Mutating a minibinder against an HTH luxR-type domain

The target is an HTH luxR-type domain-containing protein from the Terrabacteria group.

Target sequence: MGRSLSQREIEILRHVALGETSKEIAIALGIGERTVNWHIGKAFHKLGAGSRAEAVALAMEQGIVRRPHDSRTEP

Starting binder sequence: PPTPEEALDRALERLDGLDNNPTLNEALDAIDSVMRVVFGSRGDFDRRKVRRAYDRVKELYRQFRDEFTPDERSHIEDLLEELAEEIQ

Structure prediction before any mutation:
């Protein structure tokens, strides 16, 4: 397993960290919702995450995504 | 909510339901079902079912290769590699 997360996977994890749904992410990135879900699933698999919250935590811990504090999204 | 094994069964059913002439969207939906099981869970899967999924996904990949986006091709190739490892 030599693959790190792709640029697209990282961008999608940023949106996941903000609490966006796959549909919202698809609209934001101009790609299909199915493609978003594939990126999410692959990212979770690469991170070894068993949940959305764990995936976000692991991505932040590894410096892959920033904390969502500069987001306008409220949890 | 389905167990990983039940989810694989449903993915295989979707693959088996495709005729000789699926549409691109039907192929992507079926591959998506397999993708979600394999990358969304950590189950031990029946080797024979994994082999069937591998064969079917590989055929769809070959059939629609030029119609998939580069990201889709990369993800499907990774799926095929993961399935092949599970067959071992």
């Amino acid at each position: 397993m030599g693959r790190s997360l792709s640029q697209r996977e990282i961008e999608i994890l940023r949106h996941v960290a903000l609490g966006e749904t796959s549909k919202e992410i698809a609209i934001a990135l101009g790609i299909g919702e199915r493609t978003v879900n594939w990126h999410i699933g692959k990212a979770f698999h690469k991170l070894g995450a068993g949940s959305r919250a764990e995936a976000v935590a692991l991505a932040m811990e590894q410096g892959i995504v920033r904390r969502p504090h500069d987001s306008r999204t409220e949890p | 909510p389905p167990t990983p094994e039940e989810a694989l069964d449903r993915a295989l059913e979707r693959l088996d339901g495709l005729d000789n002439n699926p549409t691109l969207n039907e192929a992507l939906d079926a591959i998506d079902s397999v993708m979600r099981v394999v990358f969304g869970s950590r189950g031990d899967f029946d080797r024979r079912k994994v082999r069937r999924a591998y064969d079917r996904v590989k055929e769809l990949y070959r059939q629609f290769r030029d119609e998939f986006t580069p990201d889709e091709r990369s993800h499907i190739e990774d799926l095929l590699e993961e399935l092949a490892e599970e067959i071992q």

Every structure and outcome here is computed by prediction, and none is measured in an experiment.

Problem: Trial 1 changes the starting binder, whose placement on the target is uncertain: L to P at position 28 and D to L at 29 in helix 2, R to E at 42 in a loop, and D to S at 78 in helix 4. How does it fare?

Solution: The variant is disfavored by the calculation and has no reliable placement either. Proline tends to disrupt helices, which may contribute.

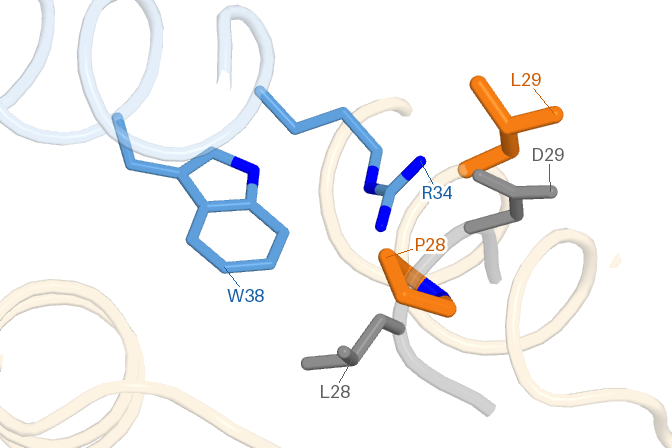
L to P at 28 and D to L at 29 near target R34 and W38, with old side chains gray, new ones orange and target residues blue. Dashes in these pictures mark polar contacts in a single prediction; only those that persist from model to model count as bonds in the text.

Problem: Trial 2 returns to the start, with no known contacts to lose. What follows from N to H at position 25, I to A at 31 and D to H at 32 in helix 2, plus E to K at 72 in helix 4?

Solution: The calculation disfavors them. Docking remains uncertain, so contacts cannot explain why.

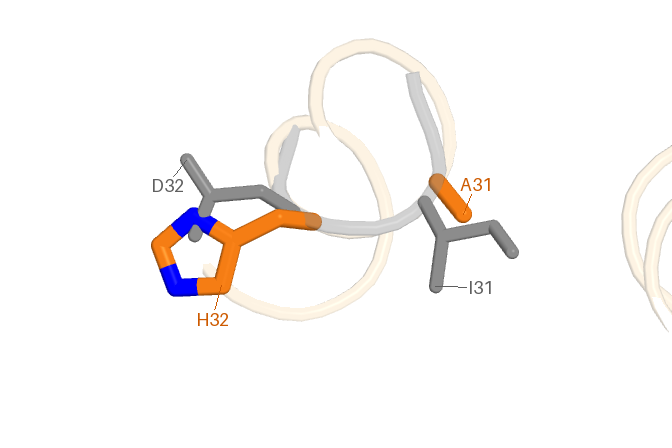
D to H at 32 and I to A at 31, with no target residue near enough to draw.

Problem: Trial 3 replaces charged residues of the starting binder: D to L at position 29, D to R at 32, R to Y at 42 and E to K at 82. Does that help?

Solution: This set is disfavored. It makes the binder more positive, but without a dependable complex we cannot say whether charge is responsible.

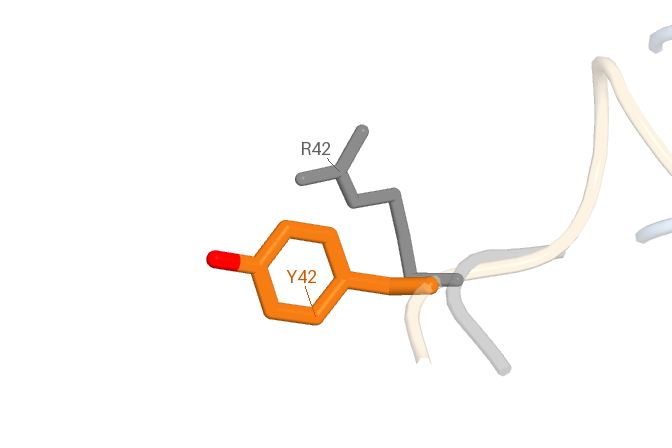
R to Y at 42, with no target residue within drawing range.

Problem: In trial 4, the start receives L to W at position 28, D to A at 32, F to W at 39 and E to R at 72. What is the result?

Solution: The calculation disfavors the variant. Tryptophans offer broad surfaces for burial, yet no convincing interface forms.

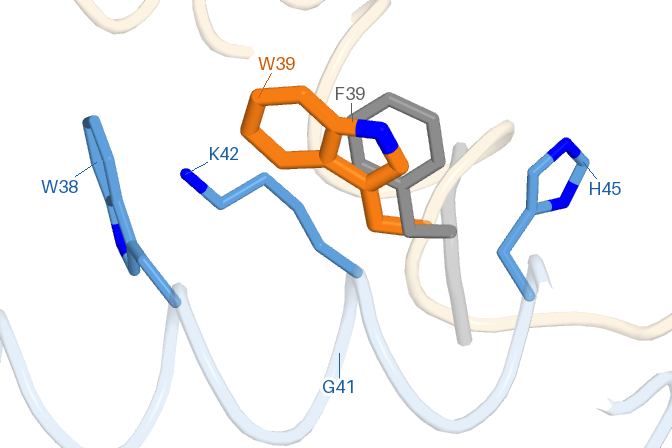
F to W at 39, beside target W38, G41, K42 and H45.

Problem: Trial 5 combines L to W at position 28 and D to W at 32 in helix 2 with D to M at 71 and S to E at 74 in helix 4. How does it compare with the start?

Solution: It is disfavored, and its position on the target stays unresolved. Added hydrophobic bulk does not appear sufficient.

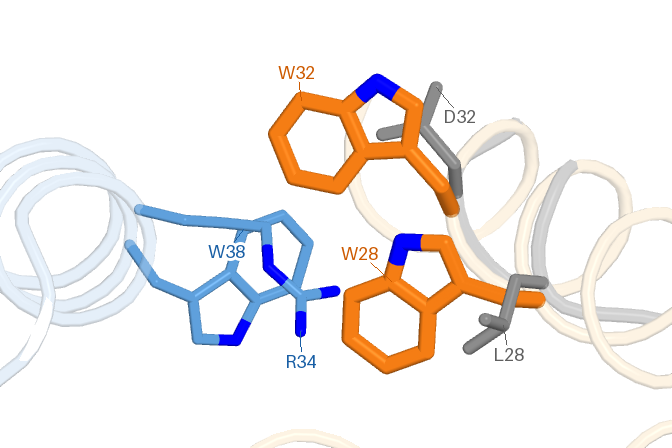
D to W at 32 and L to W at 28, with target R34 and W38.

Problem: Trial 6 makes F to L at position 39, along with I to T at 76, D to E at 78 and E to K at 82 in helix 4. Does it improve on the start?

Solution: The calculation disfavors it. Two hydrophobic side chains shrink, but there are no trustworthy contacts to link that to the result.

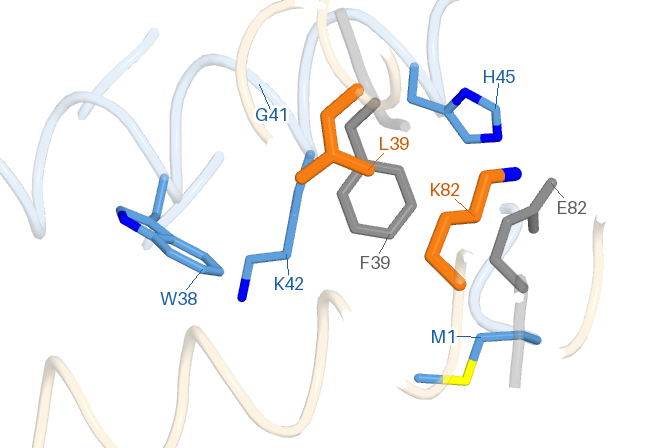
F to L at 39 and E to K at 82, with target M1, W38, K42 and H45.

Problem: Trial 7 gives the start N to W at position 25, D to E at 32, E to N at 72 and E to L at 82. What happens?

Solution: The combination is disfavored and finds no clear binding mode, leaving the cause open. The starting binder remains the current lead.

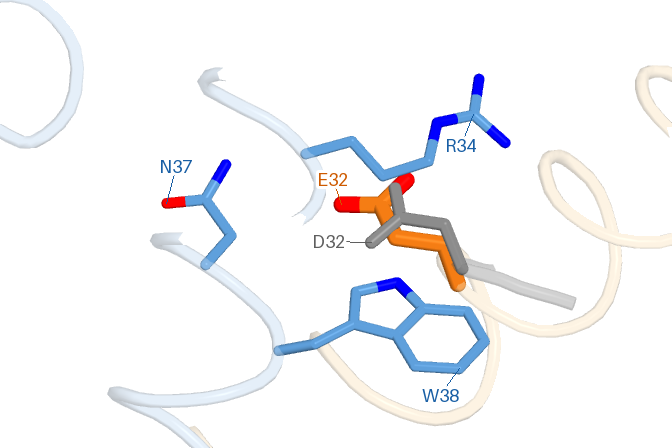
D to E at 32, near target R34, N37 and W38.

Problem: Trial 8 gives the start V to A at position 37 in helix 2, with H to S at 75, E to R at 77 and E to L at 82 in helix 4. What happens?

Solution: This variant is strongly favored by the calculation and becomes the current lead, with all four mutations kept. A well-defined complex appears. Binder S75 rests against target W38 and hydrogen bonds to target K42, while binder L82 lies against target H45. Binder A37 and R77 make no lasting contact.

Serine plausibly fits where histidine is too bulky, and leucine offers a nonpolar surface to the target's histidine ring. No mutation is isolated, however, and L82 is also present in trial 7, so it does not guarantee this result.

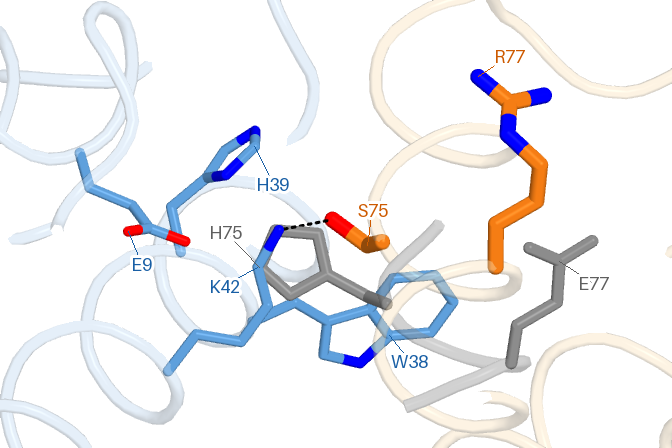
H to S at 75 and E to R at 77, with target E9, W38, H39 and K42.

Problem: Trial 9 makes D to N at position 29, E to L at 72, S to K at 75 and E to K at 81. In the current lead, D29 forms a salt bridge with target R34, E72 and S75 lean on target W38, S75 bonds to target K42, and E81 grazes target M1. How does the variant compare?

Solution: It is heavily disfavored, and the defined complex is lost. Asparagine lacks the charge for a salt bridge, and a lysine at 75 would probably crowd and repel target K42.

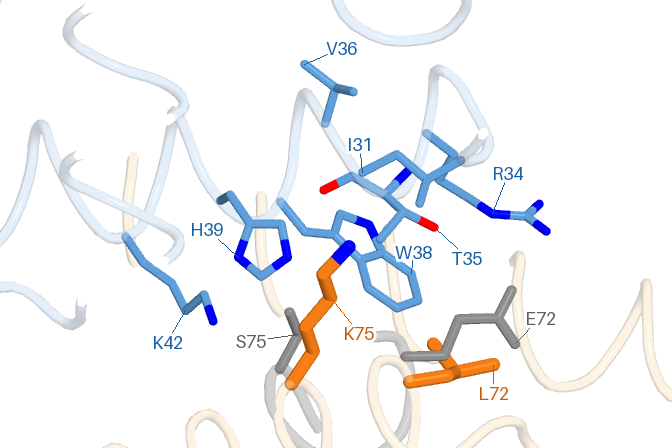
S to K at 75 and E to L at 72, with target R34, W38, H39 and K42.

Problem: Trial 10 makes N to E at position 25, D to A at 55 in helix 3, F to M at 68 in a loop, and L to M at 83 in helix 4. Binder N25 just brushes target R34, and the others have no persistent contact. How does the variant compare?

Solution: The calculation favors it, and it becomes the current lead with all four mutations. Binder E25 forms a salt bridge with target R34, joining binder D29, while the other three still make no stable contact. A carboxylate suits arginine better than a neutral amide does, so this is the likeliest explanation, though indirect effects of the others cannot be excluded.

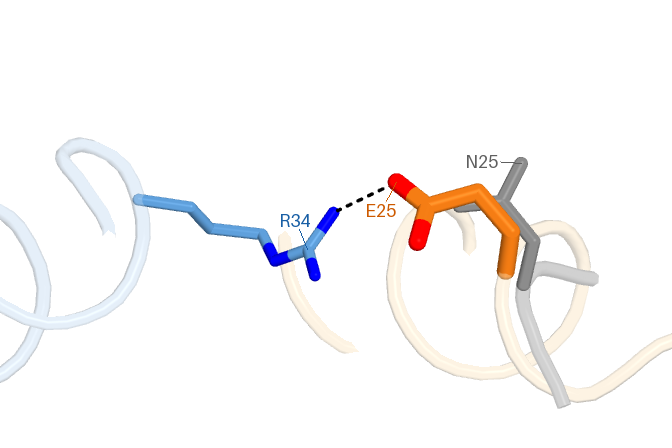
N to E at 25, beside target R34.

Problem: Trial 11 tries E to W at position 25, D to L at 71, S to G at 75 and L to M at 82. Binder E25 pairs with target R34, S75 touches target W38 and K42, and L82 meets target H45. Binder D71 forms a salt bridge with target R8, hydrogen bonds to target H39 and nestles against target I31 and T35. What follows?

Solution: The calculation strongly disfavors the set, and docking becomes uncertain. Leucine resembles aspartate in shape but cannot make its polar bonds. Losing the acid at 25 and the hydroxyl at 75 may add to the cost.

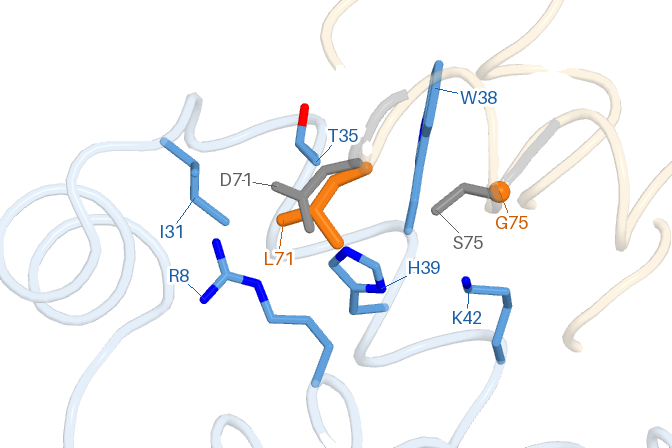
D to L at 71 and S to G at 75, with target R8, W38, H39 and K42.

Problem: Trial 12 introduces D to Y at position 29, F to L at 39, R to Y at 42 and E to H at 72. Binder D29 pairs with target R34, E72 touches target W38, and F39 covers target G41, K42 and H45. Binder R42 lies along target H45 and G48, hydrogen bonding to the H45 backbone. What is the verdict?

Solution: These mutations are sharply disfavored, leaving no reliable complex. The tyrosines probably cannot replace the salt bridge or the backbone bond, and leucine lacks the flat face that phenylalanine lays over the target's glycine.

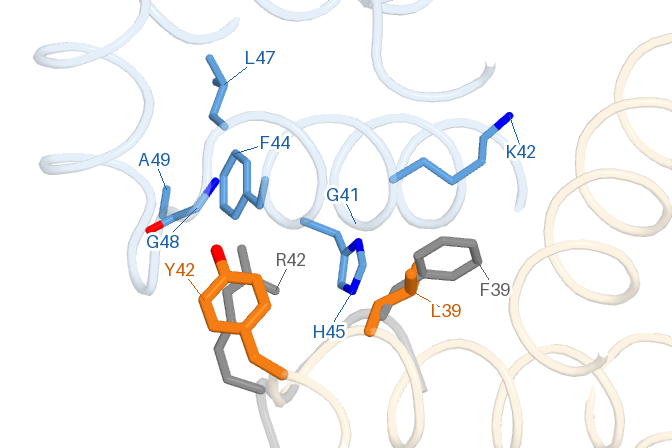
R to Y at 42 and F to L at 39, with target G41, K42, H45 and G48.

Problem: Trial 13 makes E to A at position 25, D to L at 71, S to Q at 74 and D to E at 78. Binder E25 and D71 pair with target R34 and R8, and S74 skims target H39 and K42. Binder D78 lies against target K42 in a salt bridge, but is also near the like-charged target E9. Does the design gain?

Solution: It is strongly disfavored, with no settled placement. Position 78 keeps its charge, so the lost arginine pairings are more obvious suspects. The acids at 25 and 71 also leave together in trial 11, so their effects cannot be separated.

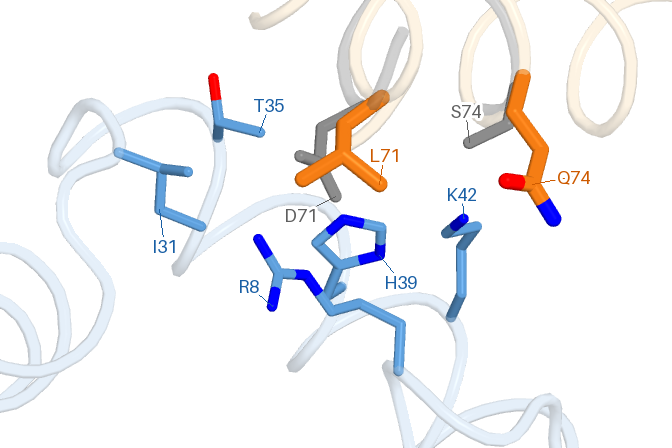
D to L at 71 and S to Q at 74, with target R8, H39 and K42.

Problem: Trial 14 uses L to Y at position 28, F to Y at 39, S to Q at 75 and D to M at 78. Binder L28 rests on target R34, and the other three all touch target K42. How does this turn out?

Solution: The variant is disfavored by a wide margin and no longer docks convincingly. Three side chains grow, possibly crowding the interface. Methionine would relieve repulsion from target E9, but gives up the salt bridge to target K42.

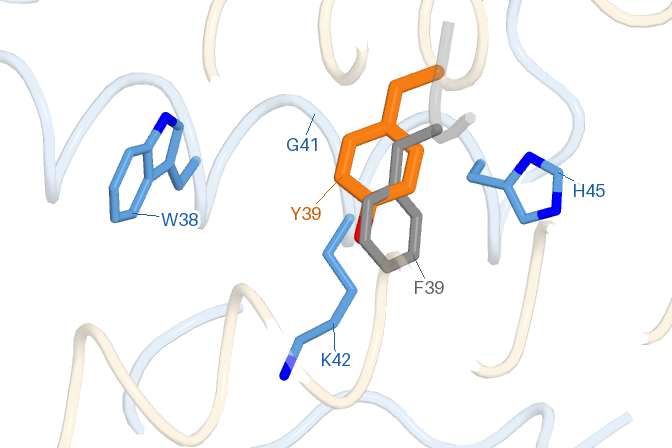
F to Y at 39, with target W38, G41, K42 and H45.

Problem: Trial 15 brings D to L at position 29, D to Y at 32, F to N at 39 and I to K at 76. Binder D29 and D32 contact target R34, D32 hydrogen bonds to target W38, I76 presses on that tryptophan, and F39 spans target G41 to H45. What do you expect?

Solution: The calculation heavily disfavors it, and the placement is again unclear. The chemistry is probably mismatched both ways: acids near the target's arginine become uncharged, while nonpolar packing residues become polar.

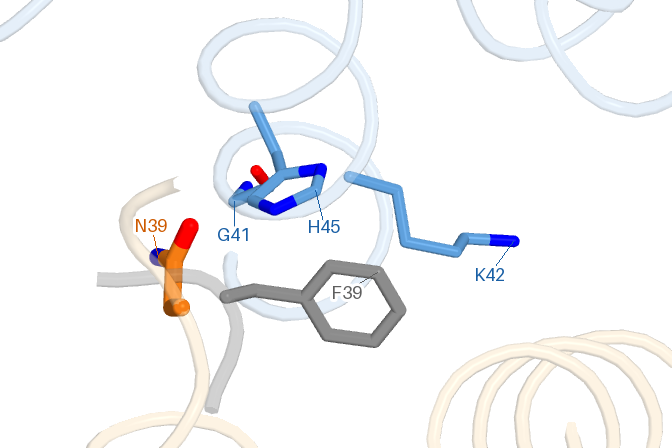
F to N at 39, with target G41, K42 and H45.

Problem: Trial 16 makes E to M at position 25, D to S at 71, D to R at 78 and L to I at 82. The old residues contact target R34, R8, K42 and H45, respectively. Where does this leave the design?

Solution: It is strongly disfavored and lacks a dependable complex. Three acids that face positive partners are gone. Arginine at 78 might attract target E9, but would likely repel target K42.

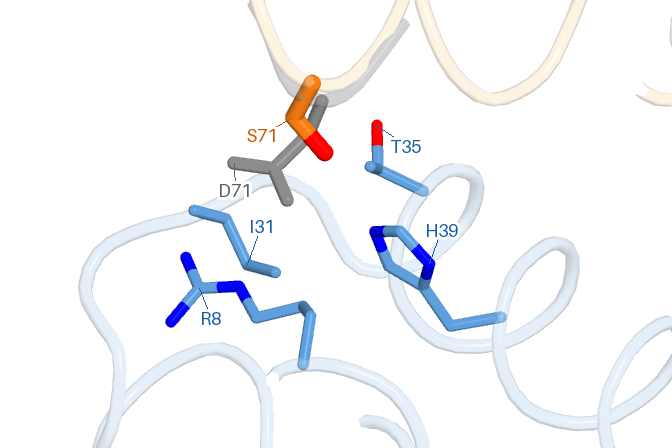
D to S at 71, with target R8, I31, T35 and H39.

Problem: Trial 17 tests E to F at position 25, D to N at 32, F to V at 39 and L to F at 82. Binder E25 and D32 meet target R34, D32 also bonds to target W38, and F39 and L82 both touch target H45. What is the effect?

Solution: The calculation disfavors this strongly, and no clear interface survives. Negative charge near target R34 drops, and a larger residue at 82 apparently does not make up for that and the smaller one at 39.

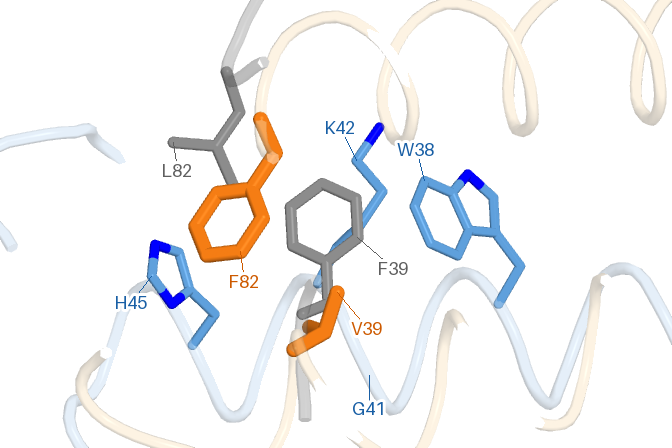
F to V at 39 and L to F at 82, with target W38, G41, K42 and H45.

Problem: Trial 18 combines E to A at position 25, F to Y at 39, R to H at 42 and S to D at 75. Binder E25 pairs with target R34, F39 and R42 adjoin target H45, and S75 bonds to target K42. How does it fare?

Solution: It is heavily disfavored, with uncertain docking. Aspartate at 75 could in principle pair with target K42, but may fit poorly beside target W38. The lost salt bridge, the added hydroxyl at 39 or the shorter reach at 42 could equally be responsible.

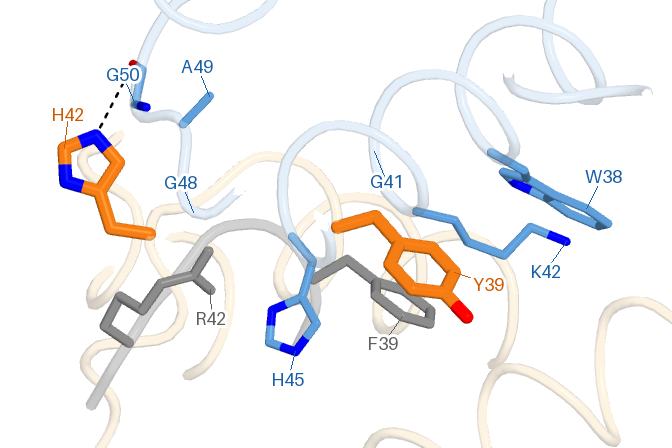
F to Y at 39 and R to H at 42, with target G41, K42, H45 and G48.

The best design overall comes from trial 10 and carries the mutations of trials 8 and 10. It is strongly favored over the start, and its interface is predicted with confidence.

Final binder sequence: PPTPEEALDRALERLDGLDNNPTLEEALDAIDSVMRAVFGSRGDFDRRKVRRAYARVKELYRQFRDEMTPDERSSIRDLLELMAEEIQ

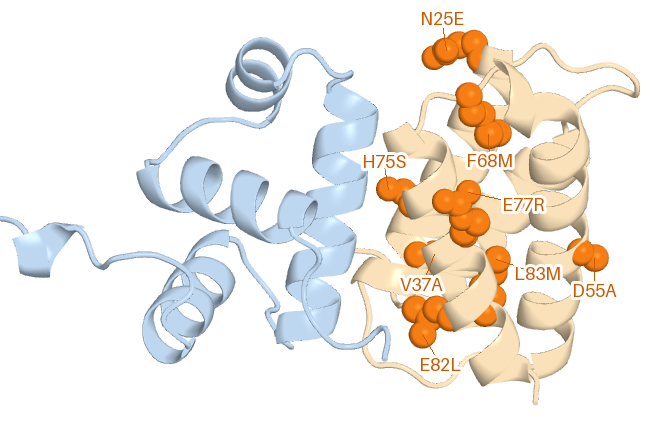
The final complex, with the target pale blue, the binder pale orange and side chains that differ from the start as orange spheres.

The predictions favor a binder that meets this target's positive side chains with acids: E25 and D29 for target R34, D71 for target R8, and D78 for target K42. Binder L28 supports the contact with target R34. Target W38 is enclosed by binder I31, D32, M35, E72, S75 and I76, with D32 supplying a hydrogen bond and the small S75 bonding to target K42. Around target H45, the favored arrangement is phenylalanine at binder position 39, leucine at 82 and a long arginine at 42 that reaches the target's backbone.

The calculation argues against removing those acids, placing positive charge beside target K42, or changing the size and polarity of positions 39 and 75. Because mutations always come in groups, these preferences are inferred from the combinations and their modelled contacts.